Researcher: The target is a CHAD domain-containing protein from the Pseudomonas syringae group.

Target sequence: MQQRQGMLRGLRKTIEKRMDKQWSKLRVAIAEPGHDRHDLRLLIKRVRYAAEAYPELSHQPKNMQARLKAAQGELGDWHDHLQWLAQAAEQPDLAPCIAGWQIGIVRAERKAEASLKRLAKACF

Starting minibinder sequence: MTSEEFFAALSDIRRLFAHGLRGHSAEELRDGLEQLRALRRRVAEADASFTSDHFATEADQQAFIRALERKIARVRRRLAEVERQ

The predicted pose of the binder on its target:
């Protein structure tokens, strides 16, 4: 009983350290100017997965999962518009969509930045 | 109409024209014509949410519809050629 309890305590601490490291990486990545938004989506996904896998070890503030989901969604919208505009550069049939998509990517970037700021506040 | 459905339809249309229309059977051309007409109808009947996501103005939306009508005419012409042979 005591050996199993000590081993479980050691495993818990290892998982908690890994989760803390992932949070620290995310916090640093959000703050870096010119960071890769694709990498931010990946980091956010890792943090979400860890919290889902070990809910009793997650000490997340209220609404953290919603903020992670929103940030991931807004970054996805921004990336989609980037790809749509890249397709339009090679497909003349899409020319009528370009103006609308250019407006959309600016809006999506603003929403993504707002979501990242809210997420960064929740990390404290 | 969702953006996902819109891009799926665009992908199907791009495949139809990828190597020109000459390699398609009459059945493939009829299917392609049906796909083009369906997309035209859905864009023309789309709600404000879809329209604002993909077109800056009504004029841009109408330009897209006219481009689809030109593609419809191309497929109809090719289908008529194939059915004559």
């Amino acid at each position: 009983m005591q050996q199993r309890q000590g081993m479980l305590r050691g495993l818990r601490k290892t998982i908690e350290k890994r989760m803390d490291k992932q949070w620290s990486k995310l916090r640093v990545a959000i703050a870096e100017p010119g960071h890769d938004r694709h990498d931010l989506r990946l980091l956010i996904k890792r943090v979400r997965y860890a919290a889902e896998a070990y809910p009793e070890l997650s000490h997340q503030p209220k609404n953290m999962q919603a903020r992670l989901k929103a940030a991931q969604g807004e970054l996805g919208d921004w990336h989609d518009h980037l790809q749509w505009l890249a397709q339009a550069a090679e497909q003349p049939d899409l020319a009528p969509c370009i103006a609308g998509w250019q407006i959309g990517i600016v809006r999506a970037e603003r929403k993504a930045e707002a979501s990242l700021k809210r997420l960064a506040k929740a990390c404290f | 109409m969702t953006s996902e459905e819109f891009f799926a339809a665009l992908s199907d249309i791009r495949r139809l024209f990828a190597h020109g229309l000459r390699g398609h059977s009459a059945e493939e051309l009829r299917d392609g014509l049906e796909q083009l007409r369906a997309l035209r109808r859905r864009v023309a009947e789309a709600d404000a949410s879809f329209t604002s996501d993909h077109f800056a103005t009504e004029a841009d939306q109408q330009a897209f519809i006219r481009a689809l009508e030109r593609k419809i005419a191309r497929v109809r012409r090719r289908l008529a050629e194939v059915e004559r042979q």

Modeller: Every structure and binding effect here is computed rather than measured.

Researcher: What happens with F7R and R14W together, in the binder's first helix?

Modeller: The mutant ranks lower than the starting design, which remains the baseline. Originally, binder Phe7 rests against the target's Trp84 and Trp101, and binder Arg14 against its Gln91. The mutant has no reliable predicted placement. A charged arginine may be a poor substitute for a ring beside those tryptophans, but the two edits can't be separated here.

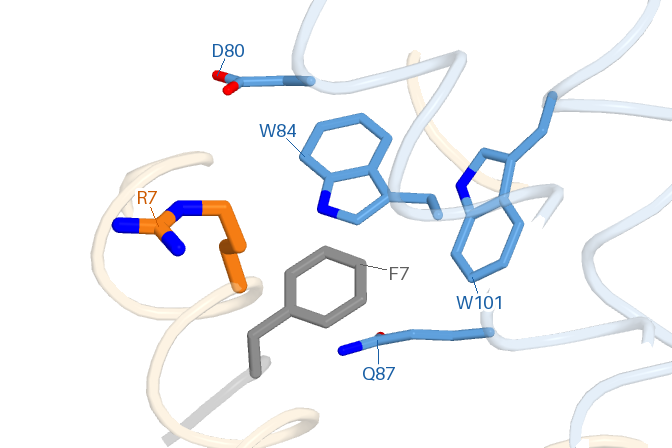
F7R beside target Asp80, Trp84, Gln87 and Trp101, with the old side chain gray, the new one orange and target residues blue. Only one of the repeated predictions is pictured each time, with dashes for its possible hydrogen bonds; some don't hold up in repeat predictions, and the text doesn't count them.

Researcher: What about F64S, in the fourth helix?

Modeller: It is predicted to impair binding. Binder Phe64 lies against target Pro96, and serine still reaches that proline. An aromatic face can cover a proline ring much more fully than a small polar side chain, which probably accounts for the loss.

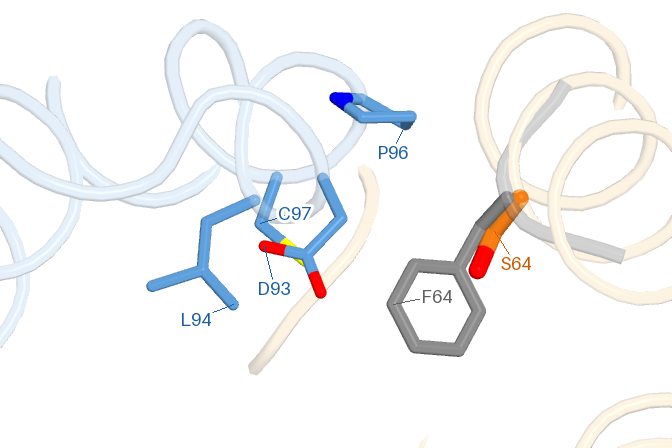
F64S with target Asp93, Leu94, Pro96 and Cys97.

Researcher: How does H54W fare, in the third helix?

Modeller: It ranks lower. Binder His54 both packs against target Trp84 and hydrogen-bonds to target Trp101. Tryptophan touches Trp101 but keeps neither original interaction. Elsewhere, binder Phe6 picks up target Leu94 and Trp101, and binder Phe55 picks up Pro96, apparently without making up for what histidine supplied.

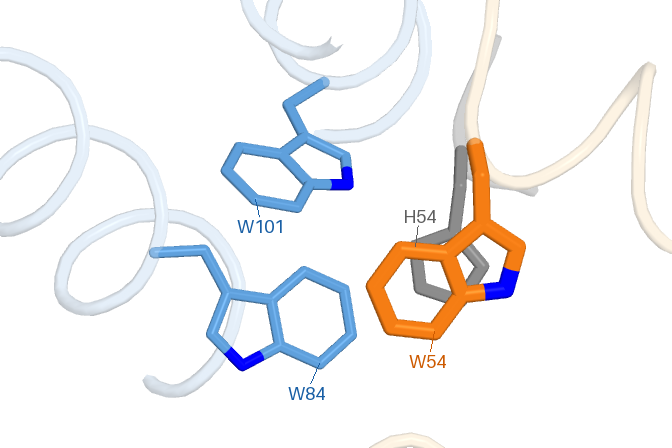
H54W with target Trp84 and Trp101.

Researcher: And F64Y?

Modeller: That gives a predicted gain and becomes the baseline. Binder Tyr64 keeps the contact with target Pro96 and also packs against Asp93. Tyrosine preserves the ring while adding a hydroxyl, which plausibly suits a spot where a proline sits near an acidic side chain.

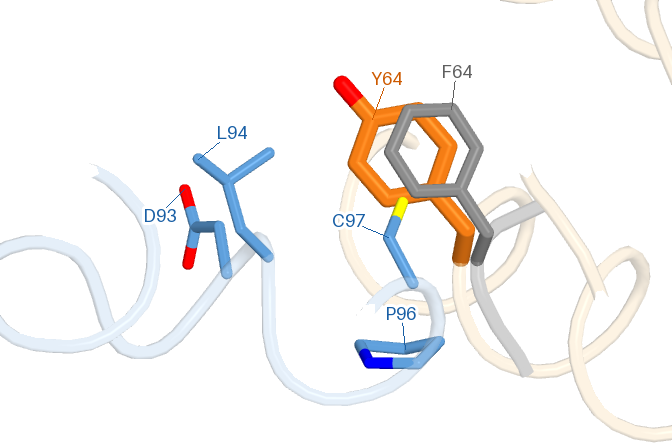
F64Y with target Asp93, Leu94, Pro96 and Cys97.

Researcher: Suppose F55L, in the loop after the third helix, is combined with K71Q, in the fourth.

Modeller: The result is a large predicted loss. In the baseline, binder Phe55 sits against target Cys97, while binder Lys71 packs against target Asp93 and forms a salt bridge with it. Leucine removes the ring and glutamine removes the charge. No dependable bound arrangement emerges, and either edit or both could be responsible.

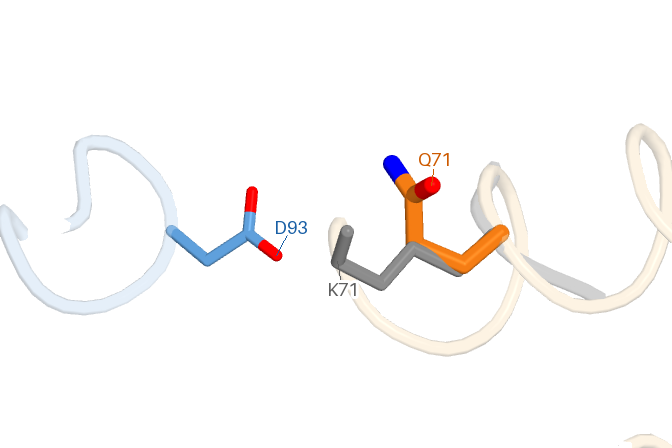
K71Q near target Asp93, with the mutant laid onto the earlier design's pose.

Researcher: What does H54I do?

Modeller: It is computed to be unfavorable. Isoleucine only grazes target Cys97, Gly100 and Trp101, giving up histidine's packing on Trp84, and its side chain cannot hydrogen-bond. Binder Arg14 gains a hydrogen bond to target Gln87, but that seems insufficient compensation.

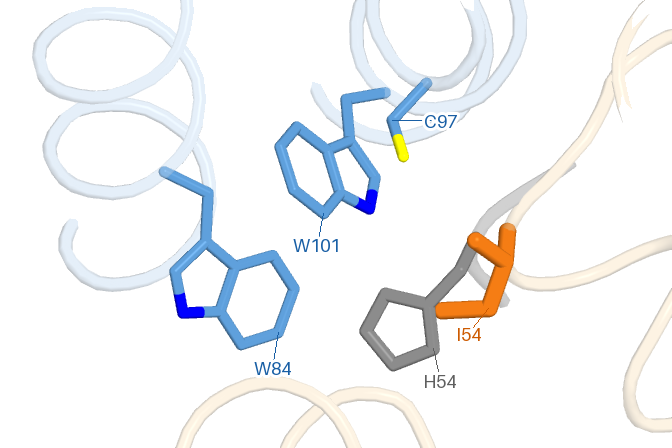
H54I with target Trp84, Cys97 and Trp101.

Researcher: And H54L, at the same position?

Modeller: This mutant ranks far lower. Leucine lies against target Trp101, again without histidine's hydrogen bond or its Trp84 contact. Binder Ser3 now hydrogen-bonds to Trp101, and binder Phe6 meets target Leu94. Binder Glu4 also comes close to target Asp80, and repulsion between those negative charges may help explain the size of the drop.

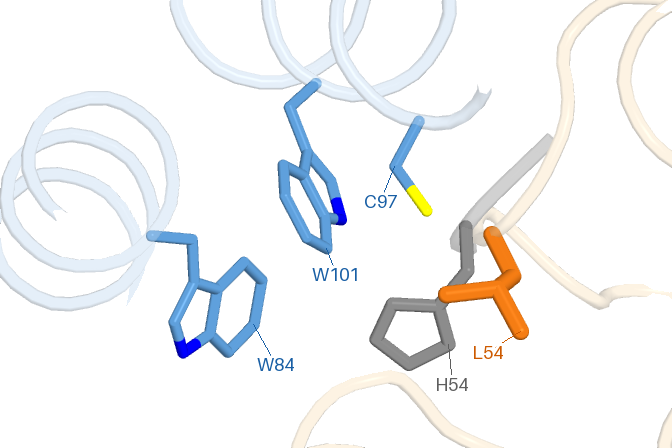
H54L with target Trp84, Cys97 and Trp101.

Researcher: What comes of A56M, in the loop?

Modeller: A predicted loss. Binder Ala56 touches target Ala99, and the longer methionine extends to Ile103 as well. Binder Asp53 gains a backbone hydrogen bond to target Trp101, while binder Arg14 loses its contact with Gln91. These changes don't clearly explain the outcome, but they show that reaching more of the target need not help.

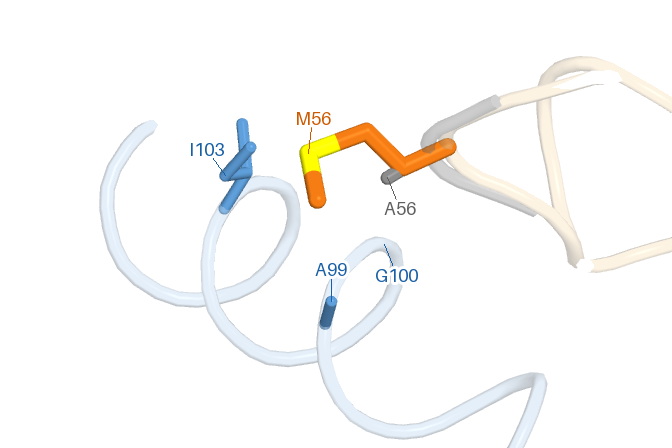
A56M with target Ala99, Gly100 and Ile103.

Researcher: How does Y64K compare?

Modeller: It is predicted to impair binding severely. Binder Tyr64 packs against target Asp93 and Pro96, whereas with lysine the binder can't be placed with confidence. A positive charge might seem a good match for the aspartate, but the phenylalanine, serine, tyrosine and lysine results together suggest that this position needs an aromatic ring.

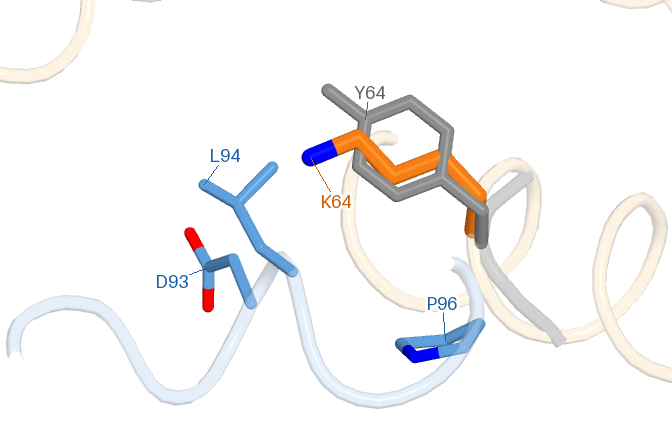
Y64K near target Asp93, Leu94 and Pro96, with the mutant laid onto the earlier design's pose.

Researcher: What about S3I with F7L, both in the first helix?

Modeller: The pair ranks lower. Binder Ile3 touches target Trp84, as serine does. Binder Leu7, though, trades phenylalanine's contacts with Trp84, Gln87 and Trp101 for one with Leu94. Binder Phe6 gains target Cys97 and Phe55 gains Pro96, but the fourth helix loses packing: Ala63 against target Pro96, and Tyr64 and Lys71 against Asp93. That suggests a less favorable seating of the binder, which can't be pinned on either edit.

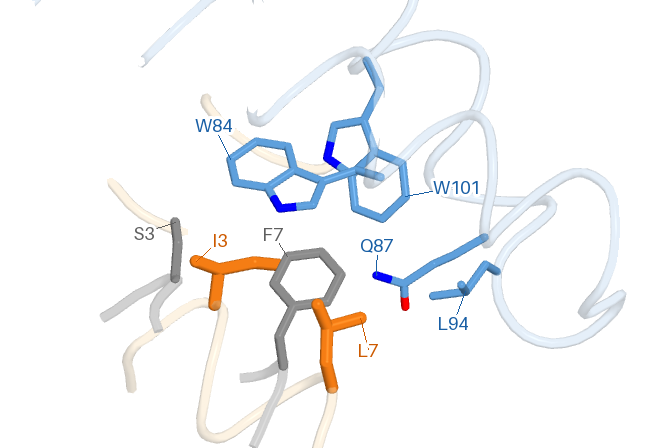
F7L and S3I with target Trp84, Gln87, Leu94 and Trp101.

Researcher: What is the effect of D53M, in the third helix?

Modeller: It is computed to be favorable, so it joins F64Y in the baseline. Binder Asp53 only brushes target Trp84 and Trp101, while methionine settles against Trp84. A flexible, nonpolar side chain probably suits the broad indole ring better than a carboxylate, which is costly to shield from water.

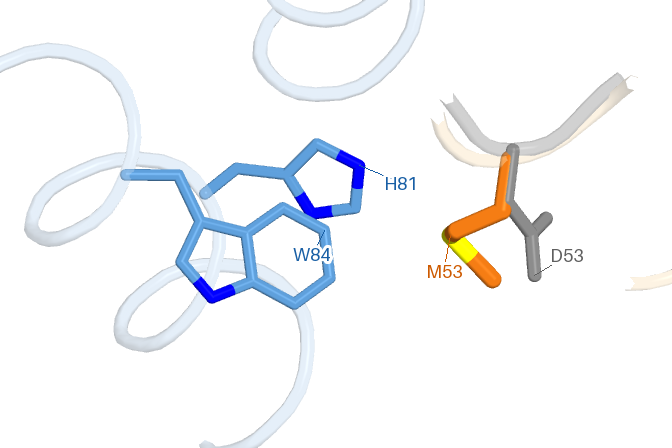
D53M with target His81 and Trp84.

Researcher: And L10I, in the first helix?

Modeller: The ranking is essentially unchanged, and the baseline keeps leucine. Both side chains rest on target Leu94. They have the same size and similar hydrophobicity, and this contact appears to tolerate the difference in branching.

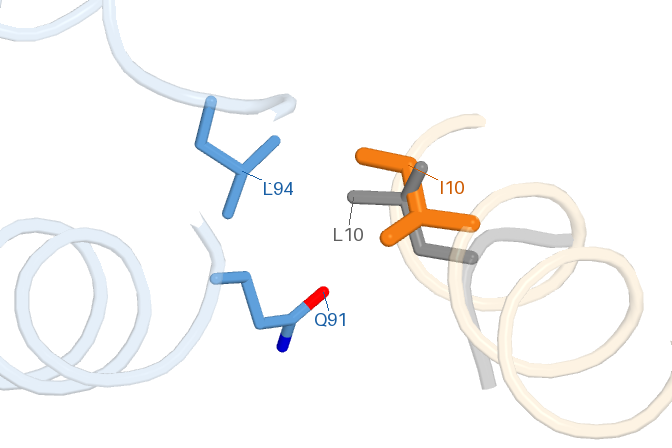
L10I with target Gln91 and Leu94.

Researcher: How do F7M and A67I do together, in the first and fourth helices?

Modeller: They are predicted to improve binding, and both enter the baseline. Binder Met7 keeps phenylalanine's contact with target Trp84 but gives up Gln87 and Trp101. Binder Ala67 has no consistent contact, whereas isoleucine reaches target Asp93 and Pro96, perhaps filling space that alanine leaves empty. Binder Phe6 also meets target Cys97, and binder Arg14 forms a salt bridge with Glu90. Neither edit appears alone, so the credit belongs to the pair.

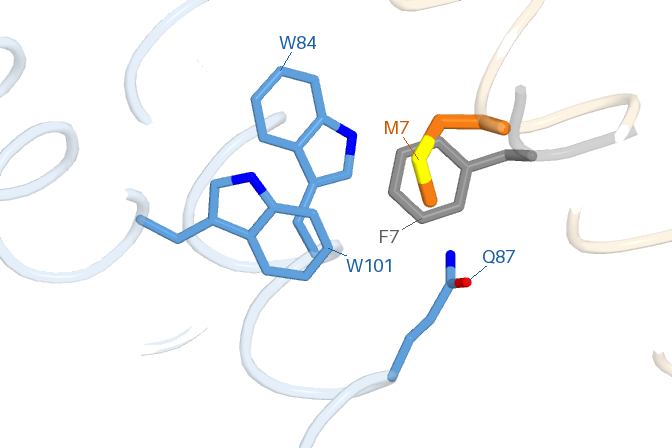
F7M with target Trp84, Gln87 and Trp101.

Researcher: What does H54I do on this baseline?

Modeller: Again it gives a predicted loss. Isoleucine now packs against target Cys97 and Trp101, but the Trp84 contact and the hydrogen bond to Trp101 are gone. Binder Phe6 and Met7 gain Trp101, and Phe55 gains Pro96. Meanwhile, binder Met53 comes off Trp84, and Arg14 loses its salt bridge to Glu90. Every replacement for histidine forfeits the same interactions, which suggests that its compact polar ring fits this site particularly well.

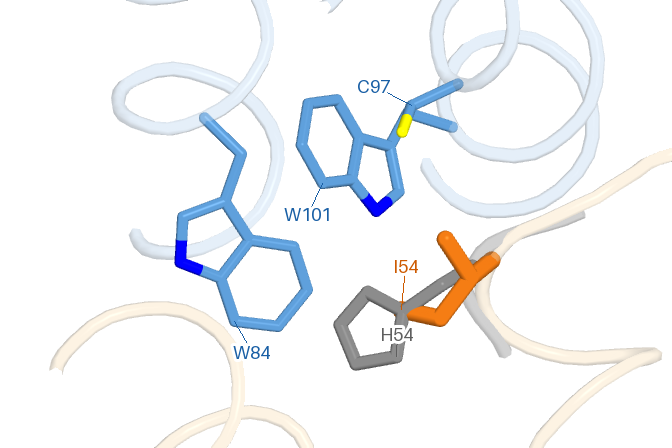
H54I with target Trp84, Cys97 and Trp101.

Researcher: What about R14K, in the first helix?

Modeller: It ranks about level with the baseline, so arginine stays. Binder Lys14 still lies against target Gln91 but lacks arginine's salt bridge to Glu90. That bridge seems to contribute little, perhaps because water competes well for both charges.

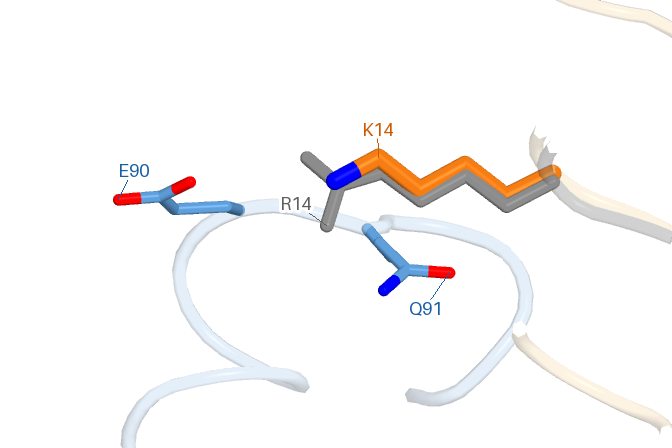
R14K with target Glu90 and Gln91.

Researcher: And R14W by itself?

Modeller: There is little predicted change, and the edit isn't kept. Binder Trp14 also preserves the packing on target Gln91 without the Glu90 salt bridge, so even the positive charge looks dispensable. This points toward F7R as the cause of the earlier loss when the two were paired, although that comparison uses a different baseline.

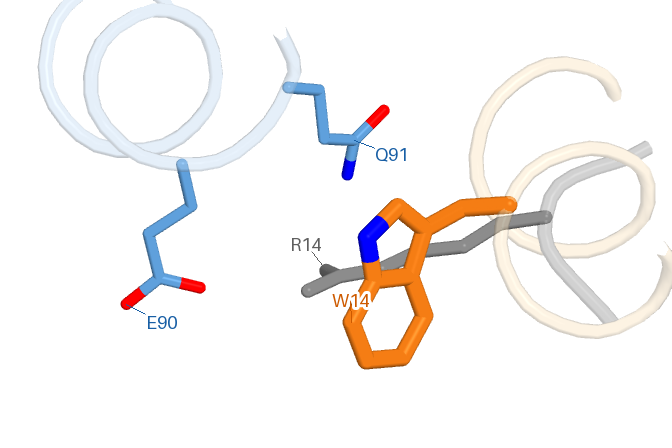
R14W with target Glu90 and Gln91.

Researcher: What happens with E27H, in the second helix?

Modeller: It is computed to be roughly neutral, and the baseline stands. Neither glutamate nor histidine at binder position 27 makes a lasting contact with the target, so little effect is to be expected.

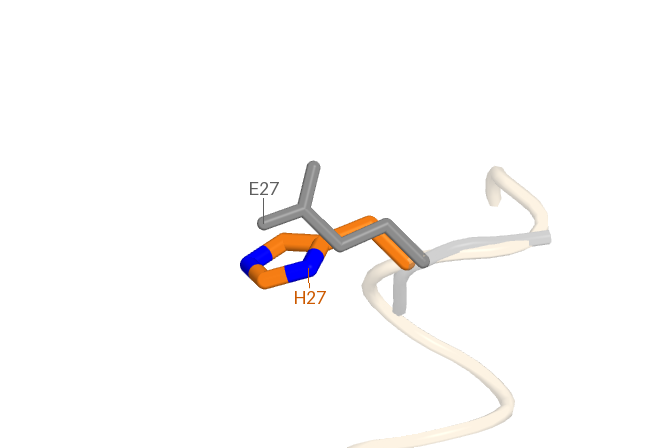
E27H, with no target residue near enough to be drawn.

Researcher: Which design is best overall?

Modeller: The one carrying F7M, D53M, F64Y and A67I. It ranks far higher than the starting design, and its interface is predicted with confidence.

Final sequence: MTSEEFMAALSDIRRLFAHGLRGHSAEELRDGLEQLRALRRRVAEADASFTSMHFATEADQQAYIRILERKIARVRRRLAEVERQ

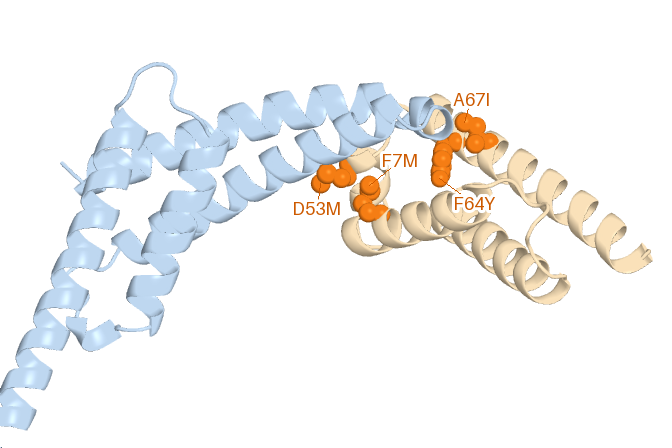
The whole final complex, with the target pale blue, the binder pale orange and side chains that differ from the start as orange spheres.

Researcher: What does this target want from a binder?

Modeller: The predictions favor covering two neighboring patches. At target Trp84 and Trp101, they favor histidine at binder position 54, for both packing and a hydrogen bond, and nonpolar methionine over aspartate at 53. Binder Ser3 and Met7 complete the cover of Trp84.

At target Asp93 and Pro96, they favor an aromatic ring at binder position 64, preferably tyrosine. In the final model it lies on Pro96, while binder Ile67 spans both target residues and Lys71 forms a salt bridge with Asp93. Binder Phe6 and Phe55 cover target Cys97, and leucine or isoleucine at 10 suits Leu94. The support for Met7, Ile67, Phe55 and Lys71 comes only from paired edits. Binder position 14 accepts varied large side chains against target Gln91.

The predictions argue against tryptophan or aliphatic replacements for binder His54, serine or lysine at 64, and methionine in place of the small Ala56. More tentatively, they also disfavor arginine at 7 and removing the Phe55 ring together with the Lys71 charge.